Engineer: The target is a DUF6483 family protein from Negativibacillus, possibly a single domain of it: MAREDFLKRQMEGLIRVYAKLLFNKEYKGEEWEELVPTTPQGEPISLQDDLDRMLSLGEIGQAEDLLFEVLEEAVEQKVSRRECEELVTWFYEQLTRMSDEELHCGDFSREEIIDGQAQALFLCIQTEY

The starting minibinder is: NPLSAEDLRSMIHTAKEILQNLEEMYAEVAGKDIKMERKVARVIKRAKRLIKQLEEHLAIVLQ

Folding the sequences together gives this model.
């Protein structure tokens, strides 16, 4: 039951991100607006709240993809290195706190936490200044 | 709602089609657009994980 809901959400997420990649390939710069997601009432949702929601639903890969997308944009916009490092540290701390079972359900390993954090911090260095 | 074997086979088929298209896309952008290359590579990894999970679940359903 929970497994099937998880699989449905993962499939929906894959289709959605694939459609976005096709759109970006065709238009080369039409930015999607989901970097500032909103509630049903139209209020902005913080990035950390959005990531936290994804993780609570077991959407670990989707959450990590969003994190890297934001970091890559931050490099381009020269966002503060400190802010990026704080976000990265917070995110991978959430993954570290997950049980082995929760990680397994999201098809994620402890090794991927270490590797992912290293890659994310390396990207943060590039937002320098 | 429970997922039937037919539902799972359909999901697997769709995910494999997406994966094939992603691999073609990766070949087109690799070495040319580093931001798109990274995005596509991560989605490929995600698609492969999902296919594995769907196939494992299908095996359980068919028992």
């Amino acid at each position: 039951m929970a497994r099937e809901d998880f699989l449905k959400r993962q499939m929906e997420g894959l289709i959605r991100v694939y459609a976005k990649l096709l759109f970006n390939k065709e238009y080369k710069g039409e930015e999607w607006e989901e970097l500032v997601p909103t509630t049903p009432q139209g209020e902005p949702i913080s990035l950390q709240d959005d990531l936290d929601r994804m993780l609570s639903l077991g959407e670990i890969g989707q959450a990590e993809d969003l994190l890297f997308e934001v970091l890559e944009e931050a490099v381009e916009q020269k966002v503060s290195r400190r802010e990026c490092e704080e976000l990265v540290t917070w995110f991978y701390e959430q993954l570290t706190r997950m049980s082995d079972e929760e990680l397994h359900c999201g098809d994620f390993s402890r090794e991927e936490i270490i590797d992912g954090q290293a890659q994310a911090l390396f990207l943060c260095i590039q937002t320098e200044y | 709602n429970p997922l039937s074997a037919e539902d799972l086979r359909s999901m697997i088929h769709t995910a494999k089609e997406i994966l094939q298209n992603l691999e073609e896309m990766y070949a087109e952008v690799a070495g040319k657009d580093i931001k798109m290359e990274r995005k596509v590579a991560r989605v490929i990894k995600r698609a492969k994980r999902l296919i594995k999970q769907l196939e494992e679940h299908l095996a359980i359903v068919l028992q």

Analyst: Nothing here rests on measurement; the structures and the effects on binding are all predictions.

Engineer: The first candidate is V43->Y, in the binder's second helix, where the valine rests against the target's V17 and L21. What happens?

Analyst: It is predicted to be harmful, so the starting design remains the incumbent. The candidate cannot be placed reliably on the target. A tyrosine ring may be too bulky for a hydrophobic spot that accommodates valine.

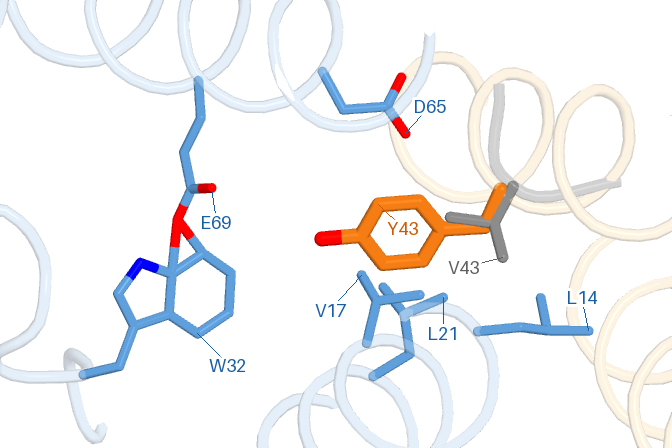
V43->Y near the target's V17 and L21, with the old side chain gray, the new one orange and target residues blue. Throughout, dashed lines are the polar contacts of just the one model drawn; the description keeps to bonds found in a majority of the models.

Engineer: What about K39->Y, one turn earlier? That lysine lies against the target's W32.

Analyst: The calculation disfavors it, and the incumbent stands. Again the binding arrangement is uncertain, so any explanation is tentative: a rigid ring may fit less readily than a flexible, charged lysine.

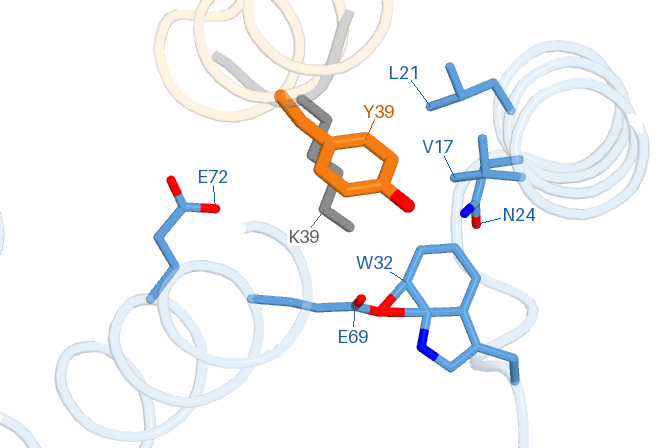
K39->Y with the target's L21, W32, E69 and E72.

Engineer: Next is L3->R, in the binder's opening loop. The leucine contacts the target's E4 and K8, and its backbone hydrogen-bonds to E4.

Analyst: Predicted binding is about the same, and the leucine stays. Arginine finds no lasting partner, but the binder's S4 gains a hydrogen bond to the target's E4, and its H57 reaches the target's R3. Those gains may offset the loss.

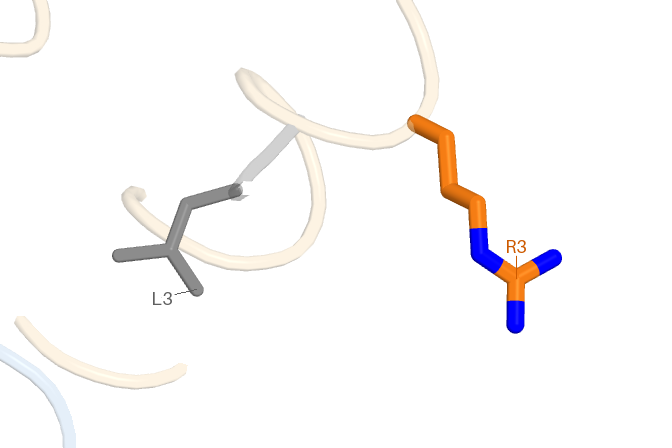
L3->R, with no target residue near enough to draw.

Engineer: And R46->E, in the second helix? The arginine forms a salt bridge with the target's D65, touches Q62 and hydrogen-bonds to the backbone of G13.

Analyst: It is predicted to be harmless but no improvement, so it is not kept. Glutamate only grazes the target's Q62. The binder's R42 also loses the target's F68, and its R49 loses a salt bridge to the target's E112. The contacts don't explain why this charge reversal is tolerated.

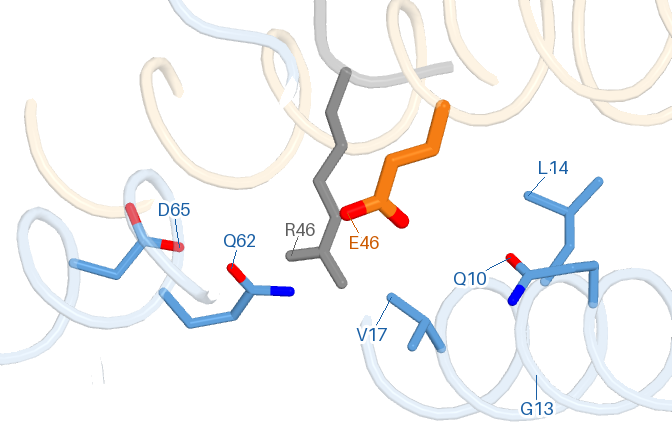
R46->E with the target's G13, Q62 and D65.

Engineer: In the first helix, A15 touches the target's M11. How does A15->V fare?

Analyst: The predicted effect is neutral, and alanine stays. Valine reaches the target's L14 as well as M11, but the binder's I18 loses L14. One hydrophobic contact seems to replace another.

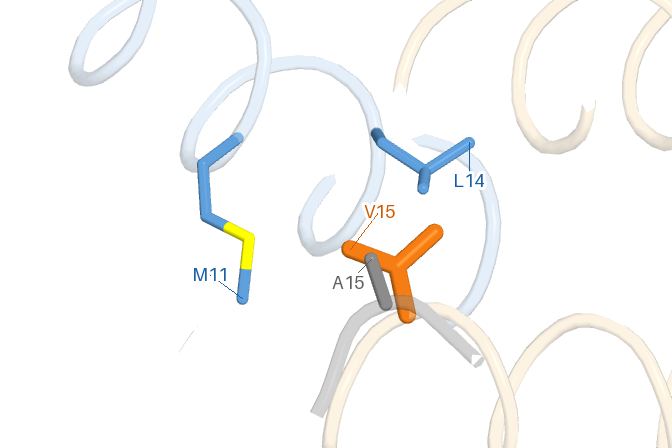
A15->V beside the target's M11 and L14.

Engineer: K35->V replaces a lysine early in the second helix that forms a salt bridge with the target's E76. What follows?

Analyst: Predicted binding is stronger, and this becomes the incumbent. Valine merely brushes the target's Q126, while the binder's K39 loses the target's W32 and its R49 loses the bridge to the target's E112. These contacts don't account for the gain, though the lysine's salt bridge appears dispensable.

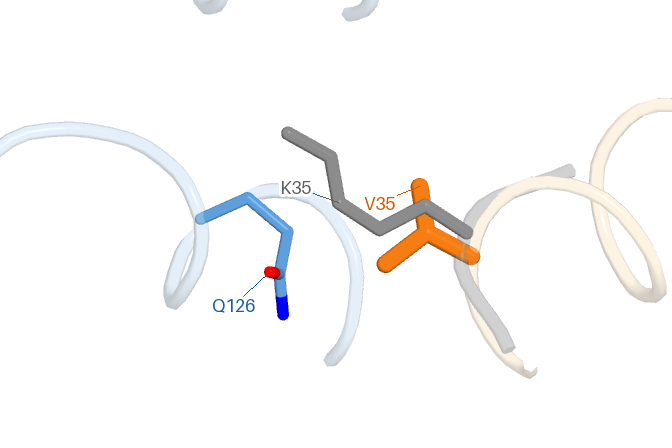
K35->V near the target's Q126.

Engineer: Now N21->H, in the first helix. The asparagine sits against the target's Y18 and hydrogen-bonds to it.

Analyst: It is predicted to be helpful and joins V35 in the incumbent. Histidine keeps both interactions with the target's Y18, although the binder's M25 loses the target's L22. Plausibly its ring offers the tyrosine a broader surface while still supplying a hydrogen bond.

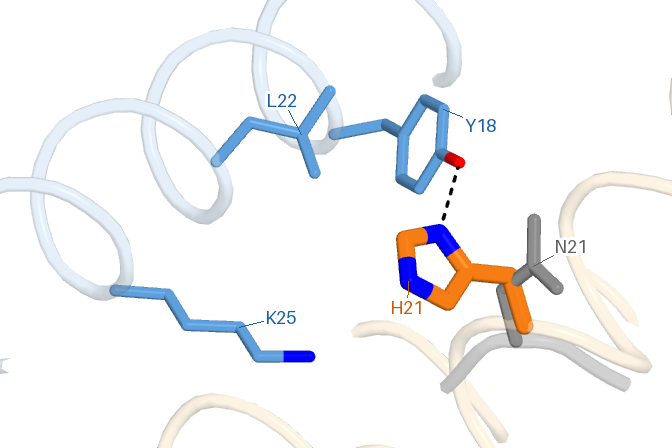
N21->H with the target's Y18, L22 and K25.

Engineer: In the incumbent, R38 of the second helix leans on the target's F122. What does R38->K do?

Analyst: It is predicted to diminish binding sharply, so it is dropped. Lysine contacts the target's F68 instead, and the binder's R42 gains contact with the target's E64. The size of the loss isn't evident from that. Perhaps lysine's slender, charged tip suits these aromatic rings less than arginine's flat end does.

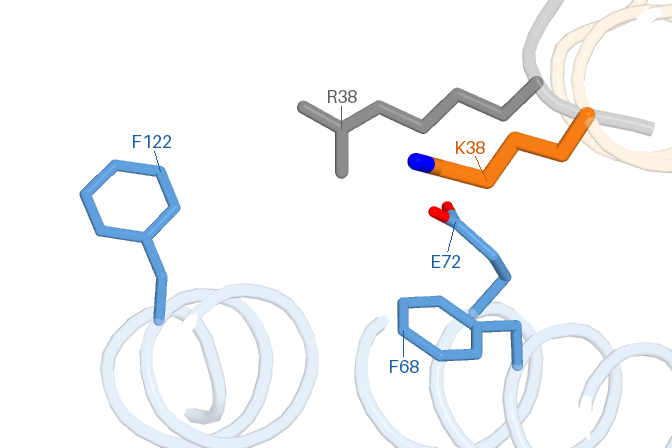
R38->K among the target's F68, E72 and F122.

Engineer: How about M36->K, in the same helix? The methionine now makes only light contact with the target's L21 and N24.

Analyst: The predicted effect is negative, and methionine stays. Lysine retains just a faint contact with the target's L21. A charge may be unwelcome beside that leucine, but such sparse contacts settle little.

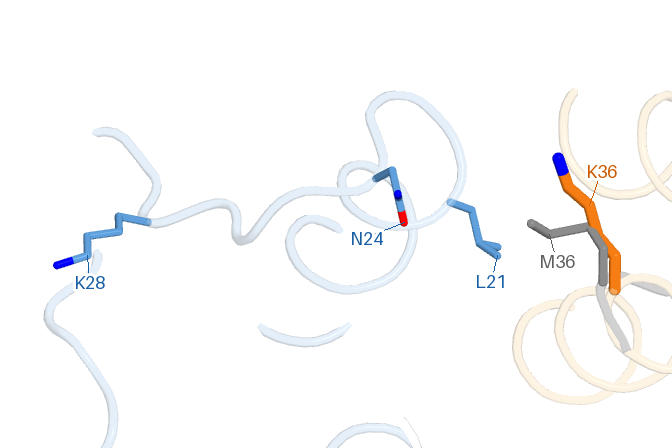
M36->K with the target's L21, N24 and K28.

Engineer: R46->E comes up again, now alongside V35 and H21. Here the arginine contacts the target's G13 and V17, forms salt bridges with D65 and E69, and lies near the like-charged R16.

Analyst: This time it is strongly disfavored by the calculation and is discarded. Glutamate holds no stable contact. The binder's R38 loses the target's F122, and its R42 loses the target's F68 and Q119. The binder's V35 gains the target's F68 and E69, but its D33 ends up near the target's like-charged E72. With arginine now bridging to E69 as well as D65, reversing its charge probably costs more. A substitution tolerated in one design need not be tolerated in the next.

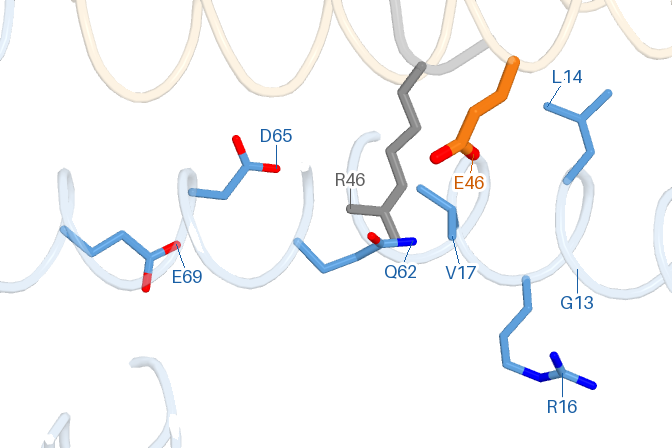
R46->E with the target's R16, V17, D65 and E69.

Engineer: Its neighbor A47 rests on the target's L14. What comes of A47->L?

Analyst: Predicted binding is far weaker, so alanine remains. Leucine still meets the target's L14, but the binder's I18 loses that contact, and its R46 shifts from the target's V17 toward L14. The larger side chain probably crowds a close fit and displaces its neighbors.

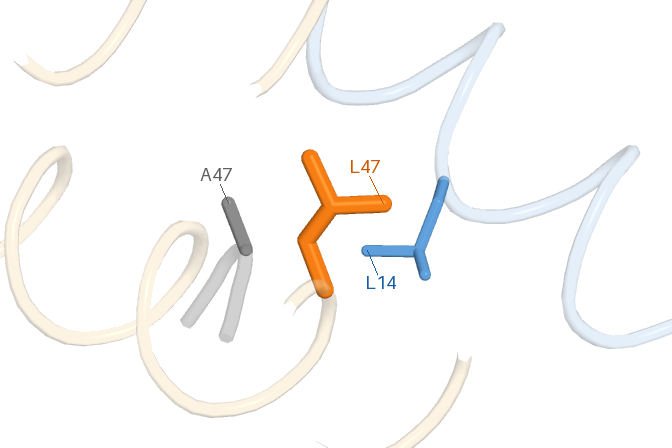
A47->L against the target's L14.

Engineer: Then R42->N, also in the second helix. The arginine forms a salt bridge with the target's E64, lies against F68 and hydrogen-bonds to Q119.

Analyst: It is predicted to be very harmful, leaving the incumbent unchanged. Asparagine manages only a hydrogen bond to the target's E64. Nearby contacts rearrange too, with the binder's R38 leaving the target's F122 and its R46 leaving the target's V17. A short, neutral side chain likely lacks the reach and charge to serve acidic, aromatic and polar partners together.

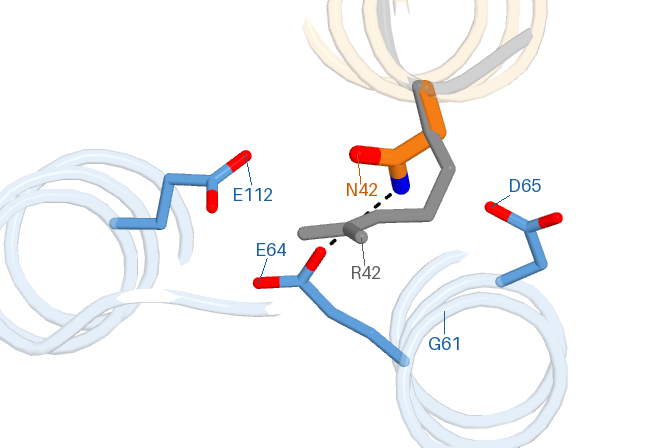
R42->N with the target's E64, D65 and E112.

Engineer: Late in that helix, H57 hydrogen-bonds to the target's E4 and touches L7. What is the effect of H57->E?

Analyst: The calculation favors it, and it is carried forward. Glutamate forms a salt bridge with the target's R3 and keeps the L7 contact, which the binder's L3 now shares. Pairing with that arginine seems to outweigh giving up the hydrogen bond.

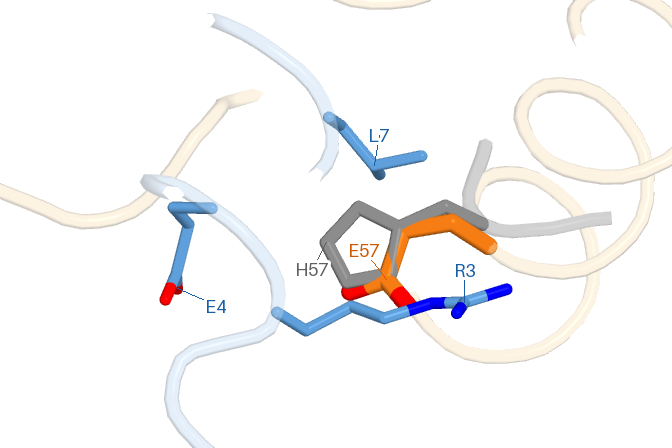
H57->E with the target's R3, E4 and L7.

Engineer: One turn back, Q53 only skims the target's R3, F6, L7 and Q62. And Q53->D?

Analyst: The predicted effect is strongly negative, so glutamine stays. Aspartate skims the same residues, so the contacts offer no explanation. Its poor helix-forming tendency, or a charge beside hydrophobic side chains, could be responsible.

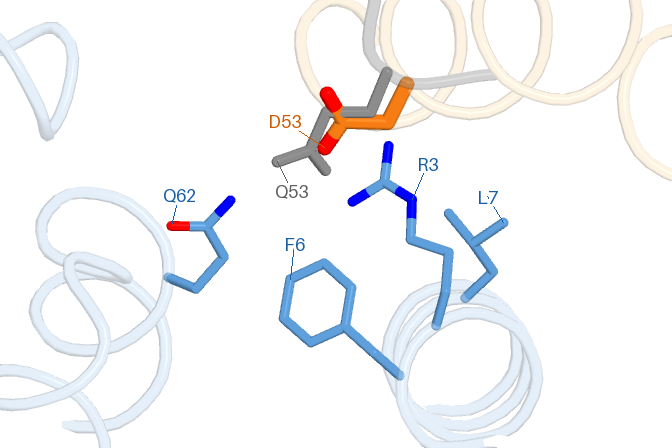
Q53->D with the target's R3, F6, L7 and Q62.

Engineer: Back at position 38, the arginine still leans on the target's F122. What about R38->V?

Analyst: It is predicted to boost binding and enters the incumbent. Valine nestles against the target's F68 and L123. The binder's V35, M36 and K39 gain contacts with the target's Q126, L21 and E76 respectively, the last a salt bridge, while its I18 and R46 lose the target's L14 and G13. Lysine here also traded F122 for F68, so that switch alone can't be the reason. More likely a compact, uncharged side chain suits this hydrophobic patch.

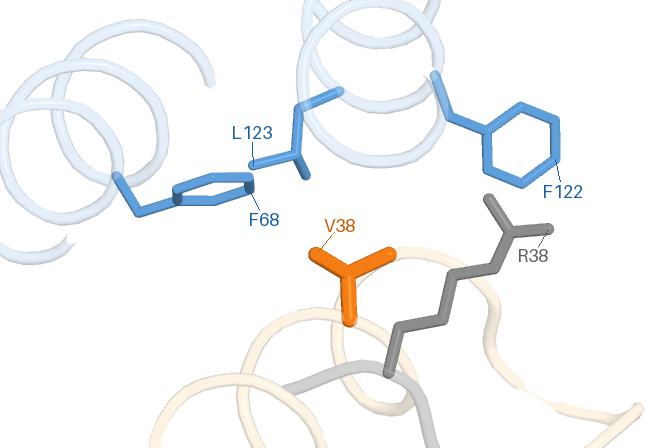
R38->V among the target's F68, F122 and L123.

Engineer: K52, in the second helix, forms a salt bridge with the target's D107. How does K52->R compare?

Analyst: Predicted binding is essentially unchanged, and lysine is retained. Arginine makes the same salt bridge, suggesting that either positive side chain serves.

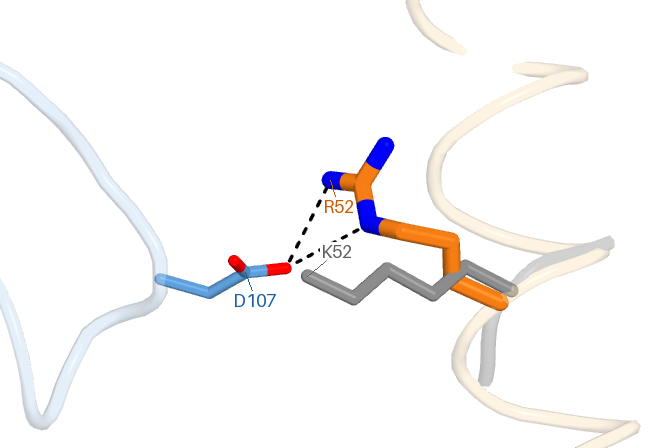
K52->R beside the target's D107.

Engineer: And R46->K? The arginine lies against the target's V17, bridges to D65 and E69, and remains near R16.

Analyst: It is predicted to diminish binding, so arginine stays. Lysine keeps the bridge to the target's D65 and contacts G13 and L14, but gives up E69 and V17. The binder's I18 regains the target's L14, while its M36 loses the target's L21. Charge alone seems insufficient in this setting, where arginine's broad, forked end can span both acids.

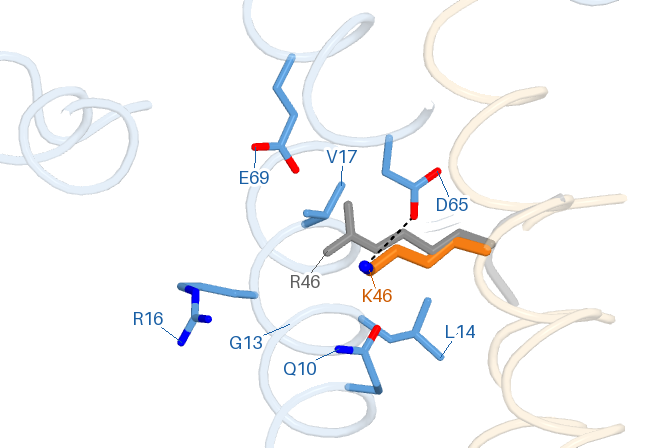
R46->K with the target's G13, L14, V17, D65 and E69.

Engineer: Which design is best overall?

Analyst: The one carrying N21->H/K35->V/R38->V/H57->E. Its predicted binding is far stronger than the starting design's, and its interface is modelled with confidence. Its sequence is: NPLSAEDLRSMIHTAKEILQHLEEMYAEVAGKDIVMEVKVARVIKRAKRLIKQLEEELAIVLQ

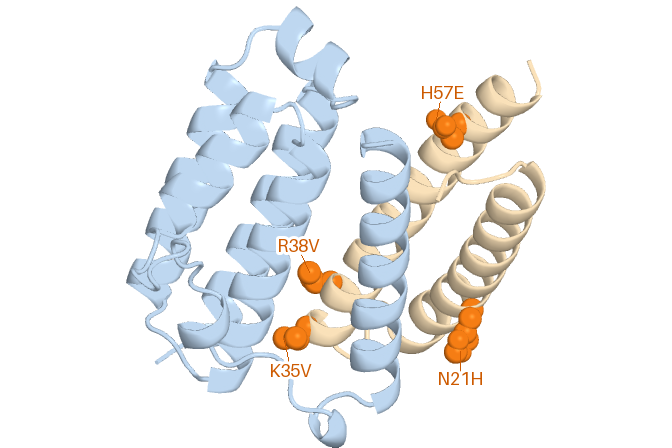
The final complex, with the target pale blue, the binder pale orange and the side chains changed from the start as orange spheres.

Engineer: What does this target want from a binder?

Analyst: The predictions favor a close hydrophobic fit along the target's L7, M11, L14, V17, Y18 and L21. Binder residues such as M11, I18, M36, V43, A47, L50 and L54 cover that strip, with small side chains preferred at 43 and 47. They also favor histidine at binder position 21, touching and hydrogen-bonding to the target's Y18, and valines at 35 and 38, near the target's Q126 and its F68 and L123 respectively.

The target's acidic patch of E64, D65 and E69 appears best served by the binder's R42 and R46. Either lysine or arginine at binder position 52 suits the target's D107, while glutamate at 57 pairs with the target's R3.

In the binder, the predictions argue against tyrosine at 39 or 43, leucine at 47, lysine at 36 or 38, and aspartate at 53. They also disfavor asparagine at 42 and, once R46 engages both D65 and E69 on the target, replacing it with glutamate or even lysine.